# Nanobody variants against a DUF4326 domain-containing protein

Target, a DUF4326 domain-containing protein: MTTPVRLQLSRRKGFDLRALSESINGREAMHVGRPGRWGNPFVVGKHGDASHCVDLYKALLAGLLRVGAGPDIEALGRTRRFVAENVHELRGKNLACWCRPGAPCHADVLLQVANRPLRDEVR

Starting nanobody (numbered sequentially, not by an antibody scheme): EVQLVESGGGLVQPGRSLTLSCAASGFAVSRNIMGWYRQAPGKQRELVAAISKSYIDMADSVKGRFTISRDNAKNSIYLQMNSLRPEDTALYYCAAIDHDYPVEIYWGQGTQVTVSS

Backbone model:
């Protein structure tokens, strides 16, 4: 049994995310690319290069950032709350986005957050 | 081993200044997103300021009074706190997110700032 992985979405006719996910490791897949609430609110070109946009996404989710350099502060707050409230739904699933394999992608951040050890640990 | 060590806290009168320092070891501050949080008794921990390679973010309550900075040669970040108020009394924590392993926040032990007459 392999760990959940990132998958690349395609606009080709006949592309079947479910079939791809099954063939890779038998796991269910979730679409986390844009458009949608799972998408990275930081836009390549507008907020920096791909790696920088992923770093901004990391900081947003970790709560180190109330960002003045990106989308509306209120929209960023909605993104953070949405992820915090719903990320459990991604646990154990492959996550699909548009990014090329190996490219910086917010889906890799979501894979780590969703598959952390369960929160019954005391700090 | 990653360590963050805060220093520079103390007891000061309202209107005075303090500089907090956070020395990092086990990773480079130039490669990480770092910040300062504070927690007053009975309150939730709140972001004060964050710094990365390309941006600085400051909580509204401290804008114009506090400044965050980084010294890569000393592998440290700083929080300059001017015009201190009693409401700034809190335990101040340095925090970092690892660039290469992004979901783990490293915390320092904290340094106490007390603003009182």

All structures and outcomes here are computed predictions, and none was checked by experiment.

1. Swapping Asp57 to Asn in CDR2 was expected to give a weaker binder than the start. Asp57 had rested against target loop residues Leu65, Arg66 and Val67, hydrogen bonding to the backbone of Arg66 and Val67. The variant could not be placed reliably, so the amide's contacts were unknown.

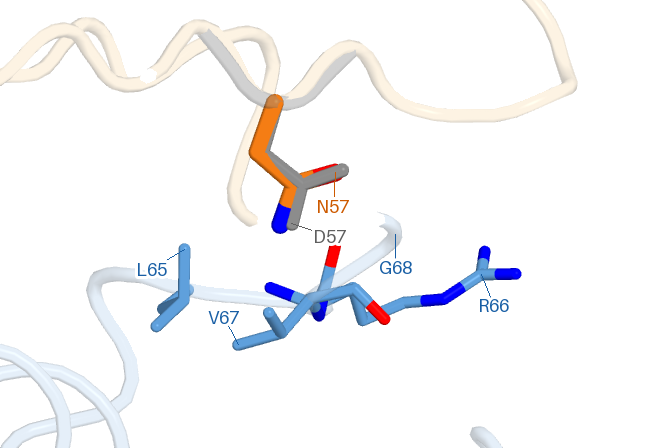
Asp57 to Asn, overlaid on the earlier pose, with the old side chain gray, the new one orange and target Leu65, Arg66 and Val67 blue. The close-ups each come from a single predicted structure, whose polar contacts are dashed; the discussion ignores those that don't recur across predictions.

2. Tyr101 to His with Pro102 to Lys, both in CDR3, left expected binding about the same. His101 gave up the tyrosine's packing against target Gln112, but Lys102 settled against that residue and the binder's Val103 backbone hydrogen bonded to it. The loss and gains may have cancelled.

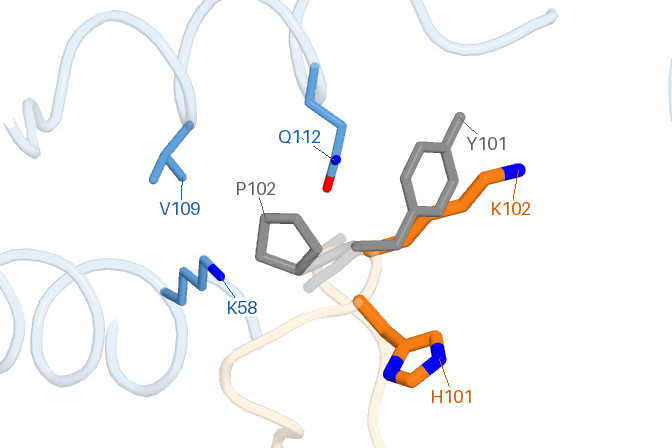
Tyr101 to His and Pro102 to Lys, near target Lys58, Val109 and Gln112.

3. Val103 to Gly in CDR3 made little difference to predicted binding. The valine's packing on target Val113 and backbone hydrogen bond to Arg116 faded to marginal contacts. The binder shifted, however, and new interactions, including a salt bridge from its Glu104 to target Arg116, may have compensated.

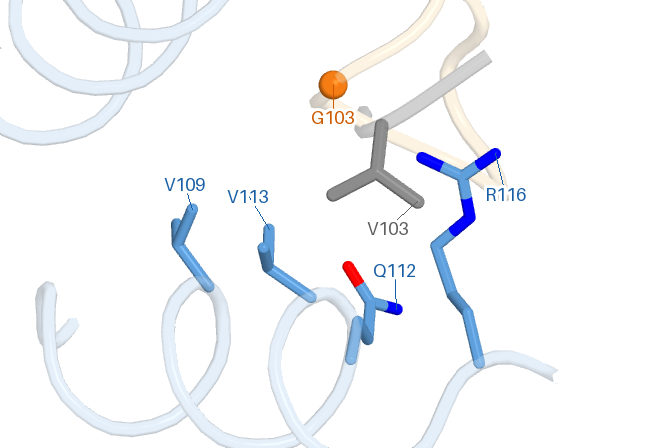
Val103 to Gly, near target Gln112, Val113 and Arg116.

4. With Ala50 to Leu, Tyr101 to Thr and Pro102 to Ala, the variant was expected to be neither stronger nor weaker. The larger Leu50 in CDR2 reached target Leu64 and Leu65, while Thr101 and Ala102 only grazed the surface. The pose moved, and binder Asp57 lost its hold on target Arg66, perhaps offsetting the added hydrophobic contact.

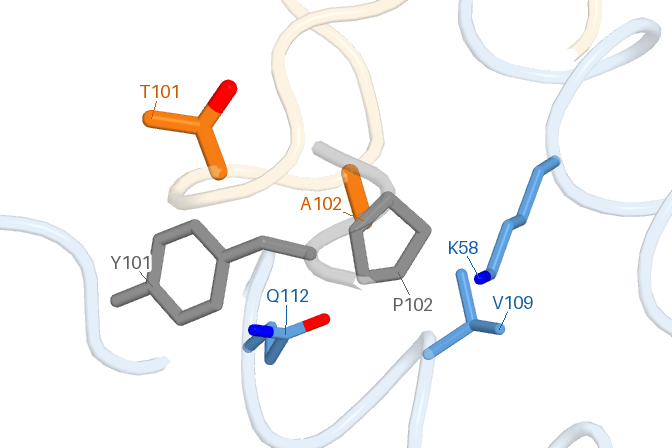
Tyr101 to Thr and Pro102 to Ala, beside target Lys58, Val109 and Gln112.

5. Pro102 to Trp was expected to give a comparable binder. The proline had only brushed target Gln112. No dependable pose emerged for the variant, leaving it unclear where the bulky ring went.

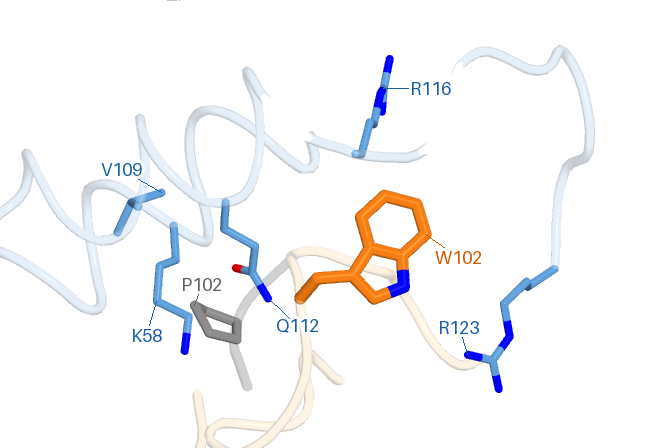
Pro102 to Trp, with target Lys58, Gln112 and Arg116.

6. Changing Pro102 to Ser left predicted strength essentially level. Serine lay at the fringe of target Lys58 and Gln112, and the binder's Asp98 gained a backbone hydrogen bond to Lys58 without evident benefit. The starting design remained the current lead.

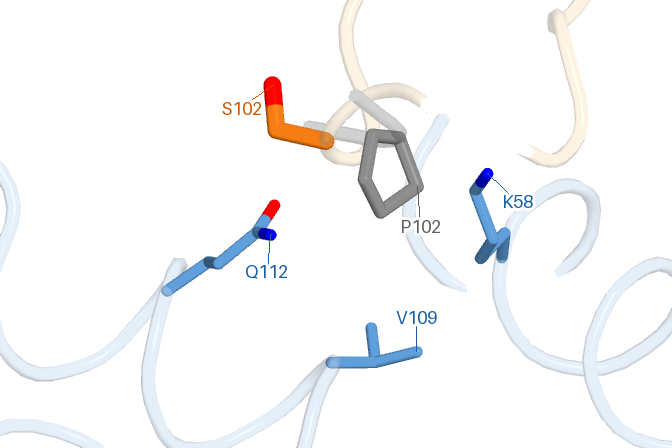
Pro102 to Ser, near target Lys58, Val109 and Gln112.

7. Asp57 to Gln together with Ile97 to Val was expected to make a much stronger binder, which became the current lead. Gln57 kept the packing on target Leu65 and Arg66 and the hydrogen bond to the Arg66 backbone. In CDR3, Ile97 had lain against target Ala62 and Leu64, whereas Val97 met Lys58, Ala59 and Leu64. The backbones of binder Asp98 and Tyr101 gained hydrogen bonds to target Lys58, and binder Ser52 bonded to target His52. The smaller valine may have let CDR3 settle against the helix, but neither swap was tried alone.

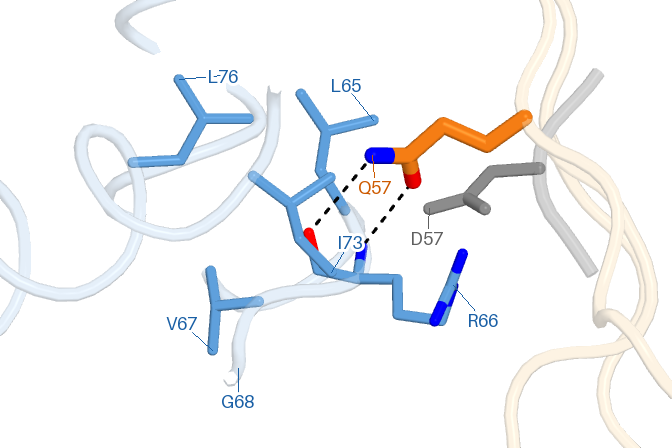
Asp57 to Gln, beside target Leu65, Arg66 and Val67.

8. Arg31 to Lys and Val103 to Glu gave a variant expected to bind much more weakly, with no reliable pose. Arg31 in CDR1 had scarcely reached target Asp55. Val103, by contrast, had nestled among target Lys58, Leu61, Ala62 and Val113, its backbone bonded to Gln112 and Arg116. A carboxylate probably suited this largely nonpolar site poorly, although the CDR1 swap may have contributed.

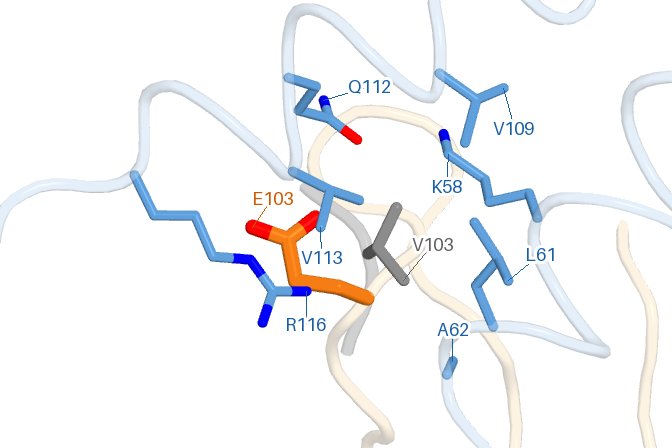
Val103 to Glu, overlaid on the earlier pose, among target Lys58, Leu61, Ala62 and Val113.

9. Combining Ile33 to Leu, Tyr55 to Leu and Tyr101 to Ser was expected to yield a weaker binder. Ile33 in CDR1 had covered target Asp55, Ala59 and Leu64, but leucine retained only Ala59. Leu55 in CDR2 kept target Leu56 and lost His47, while Ser101 preserved the backbone bond to target Lys58. Thinner packing at binder positions 33 and 55 was a plausible cause.

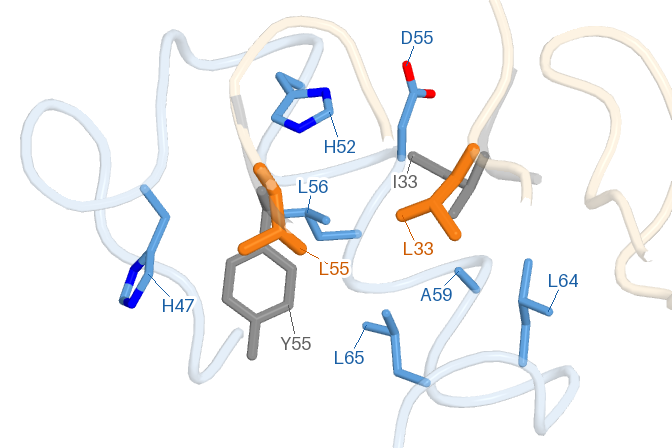
Ile33 to Leu and Tyr55 to Leu, with target His47, Asp55, Leu56, Ala59 and Leu64.

10. Met58 to Phe in CDR2 brought no appreciable change in expected binding. Both residues merely skimmed target Arg66, so the ring apparently had little to engage.

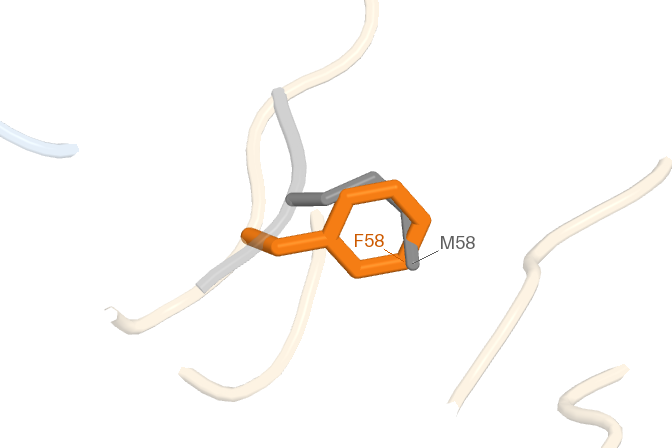
Met58 to Phe, with no target residue near enough to draw.

11. The pair Tyr55 to Gln and Met58 to Tyr was expected to produce a far weaker binder. Tyr55 had leaned on target His47 and Leu56, whereas binder Met58 was peripheral. Losing that ring's packing may have mattered here, but the variant's placement was too uncertain to tell.

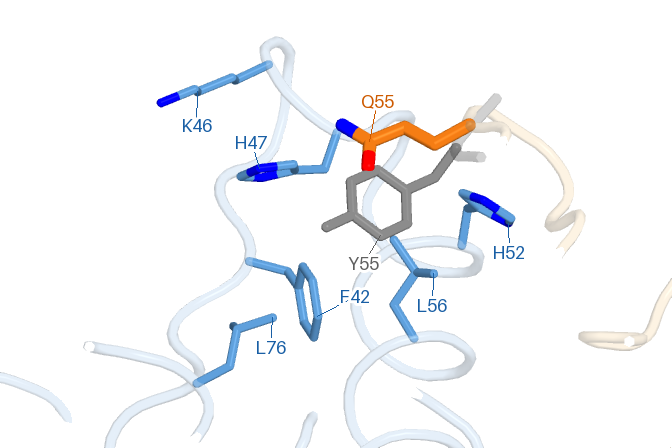
Tyr55 to Gln, overlaid on the earlier pose, near target His47, His52 and Leu56.

12. Pro102 to Ser, now made in the current lead, was expected to weaken binding greatly. Neither residue made much contact itself, but the neighbours suffered: binder His99 stopped packing on target Asp55, and binder Tyr101 and Val103 lost backbone bonds to target Lys58 and Arg116, respectively. Proline's rigidity may have supported this arrangement of CDR3, although the same swap had been neutral in the starting design.

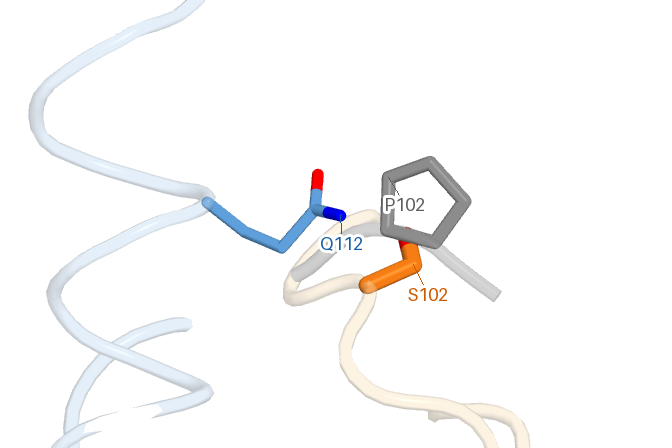
Pro102 to Ser, beside target Gln112.

13. With Tyr55 to Asn and Val103 to Lys, a much weaker binder was expected. No trustworthy pose was obtained. The swaps removed the ring lying on target His47 and Leu56 and put a charge where valine had met target Leu61, Ala62 and Val113. Together with variant 8, this suggested that the latter site disfavored either charge, though neither was tested in isolation.

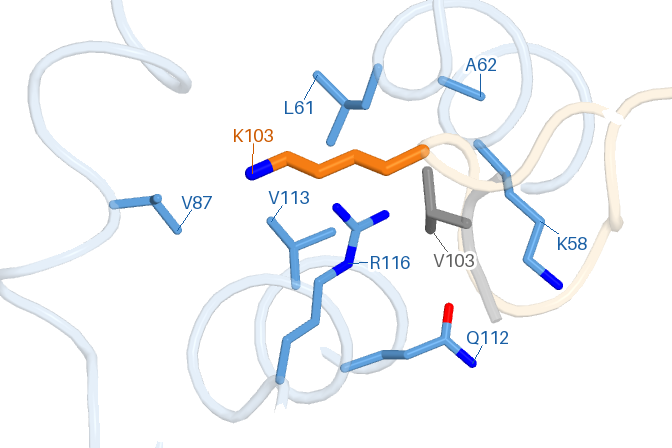
Val103 to Lys, overlaid on the earlier pose, among target Leu61, Ala62, Val113 and Arg116.

14. Val97 to Leu plus Pro102 to Ser was expected to bind far more weakly. Leu97 kept the valine's contact with target Lys58 but not with Ala59 or Leu64. The binder shifted, breaking the hydrogen bond from its Ser52 to target His52. Since the serine swap had been very costly alone in this lead, leucine's share was unclear.

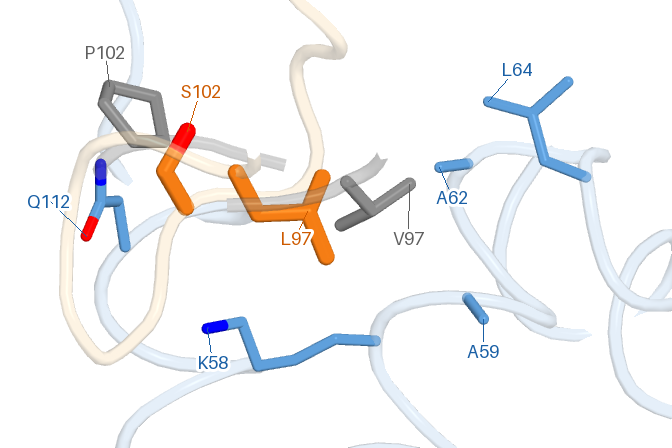
Val97 to Leu and Pro102 to Ser, with target Lys58, Ala59, Leu64 and Gln112.

15. Tyr101 to Gly was expected to make a stronger binder and was carried into the current lead. Both residues hydrogen bonded to target Lys58 through their backbone, so the contacts did not explain the gain. Glycine may have eased the loop's turn where no side chain was needed.

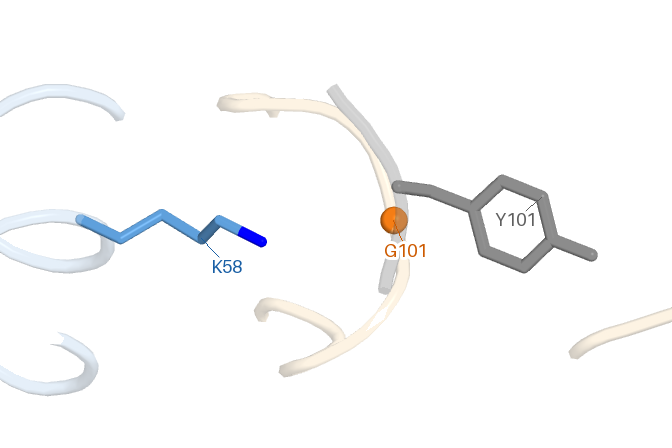
Tyr101 to Gly, beside target Lys58.

16. Met34 to Arg and Gly35 to Met in CDR1 sharply weakened predicted binding. The old residues had only grazed target Leu64, and the new ones made no lasting contact. The pose changed, pulling binder Ile33 off target Ala59 and Leu64 and breaking the bond from framework Tyr37 to the target's Gly63 backbone. The added bulk may have disturbed the binding face indirectly.

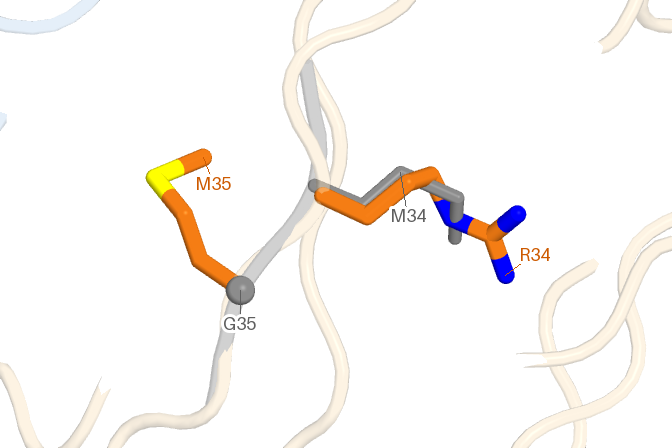
Met34 to Arg and Gly35 to Met, with the old binder overlaid on the new pose and no target residue near enough to draw.

17. The variant carrying Met34 to Asp, Ser52 to Gly and Tyr55 to Thr was expected to be a stronger binder and became the current lead. Asp34 stayed marginal to target Leu64, Gly52 lost the serine's hydrogen bond to target His52, and Thr55 gave up the tyrosine's packing, by then on target Phe42 and Leu56. Binder Ile56 took over contact with target Leu56. Smaller residues may have let CDR2 repack, but these changes, mostly losses, did not clearly account for the result.

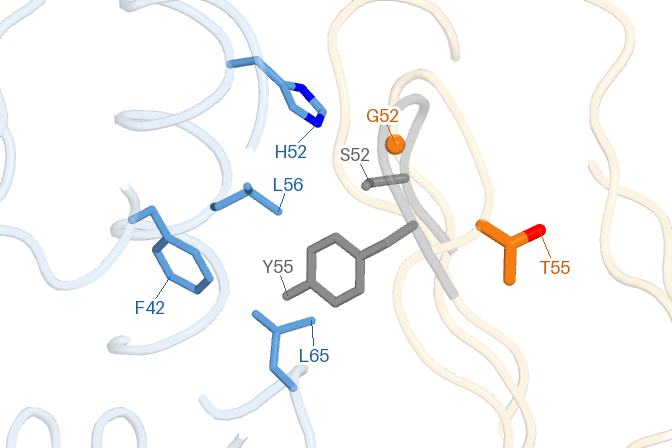
Ser52 to Gly and Tyr55 to Thr, near target Phe42, His52 and Leu56.

18. Ala96 to Leu, Gly101 to Leu and Ile105 to Val, all in CDR3, were expected to give a much weaker binder. In a shifted pose, Leu96 made no stable contact, and Leu101 lay against target Arg116 instead of bonding to Lys58. Ile105 had spanned target Ala62, Gly63 and Leu64, but the shorter valine reached only Ala62. Any of the swaps could have contributed.

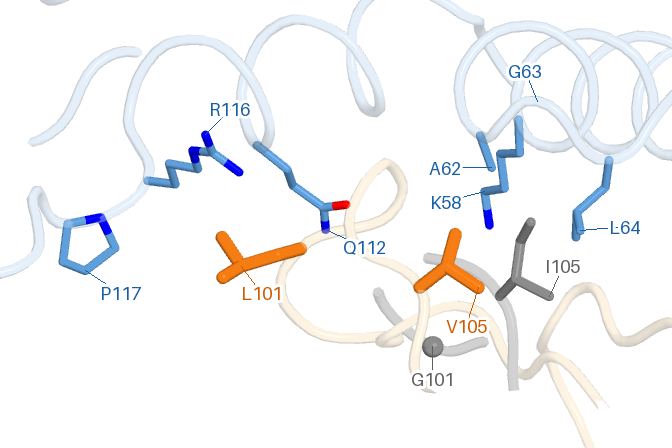
Gly101 to Leu and Ile105 to Val, with target Lys58, Ala62, Leu64 and Arg116.

19. Lys53 to Ser in CDR2 left expected binding about unchanged and was not kept. Serine lost the lysine's salt bridge to target Asp49 and most of its contact with His52. That ion pair apparently added little, as is common when water competes for the charges.

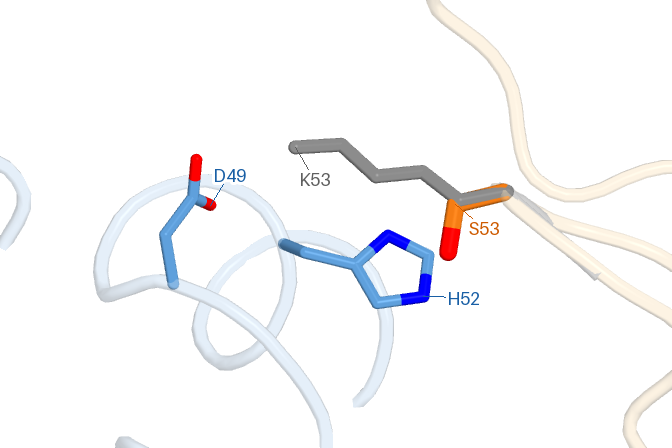
Lys53 to Ser, beside target Asp49 and His52.

The best design overall was variant 17, expected to be a much stronger binder than the start. It carried Met34 to Asp, Ser52 to Gly, Tyr55 to Thr, Asp57 to Gln, Ile97 to Val and Tyr101 to Gly, and its interface was predicted with confidence.

Final sequence: EVQLVESGGGLVQPGRSLTLSCAASGFAVSRNIDGWYRQAPGKQRELVAAIGKSTIQMADSVKGRFTISRDNAKNSIYLQMNSLRPEDTALYYCAAVDHDGPVEIYWGQGTQVTVSS

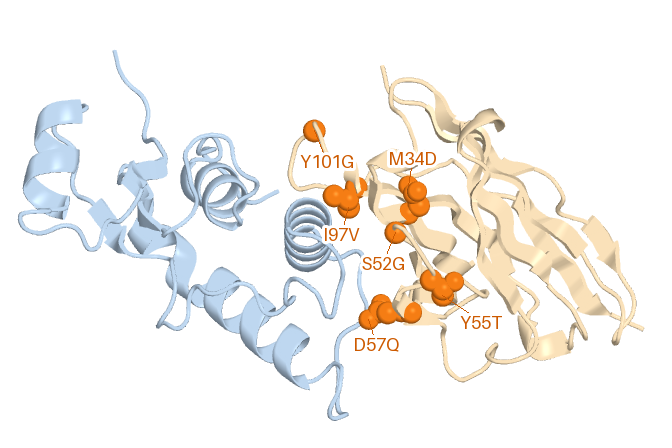
The final complex, with the target pale blue, the binder pale orange and side chains that differ from the start as orange spheres.

The predictions favored a binder that covered the target's helical surface and adjoining Leu64 loop with branched, nonpolar side chains. Ile33 lay on target Asp55, Leu56 and Ala59; Val97 on target Lys58, Ala59 and Leu64; Val103 among target Leu61, Ala62 and Val113; and Ile105 along target Ala62 to Leu64. Binder Tyr37 and Gln57 supplied neutral hydrogen-bonding groups to the target loop's backbone, and binder His99 bonded to target Asp55.

The predictions also favored a CDR3 shaped to offer its backbone to target Lys58, Gln112 and Arg116, with glycine at binder position 101 and proline at 102. Binder positions 53 and 58 each tolerated a single swap. The clearest change to avoid was serine at 102 once Gln57 and Val97 were present. Charge at 103, added bulk at 35, 96 or 101, and leucine at 33 or 97 also looked unfavorable, though only in combination with other swaps.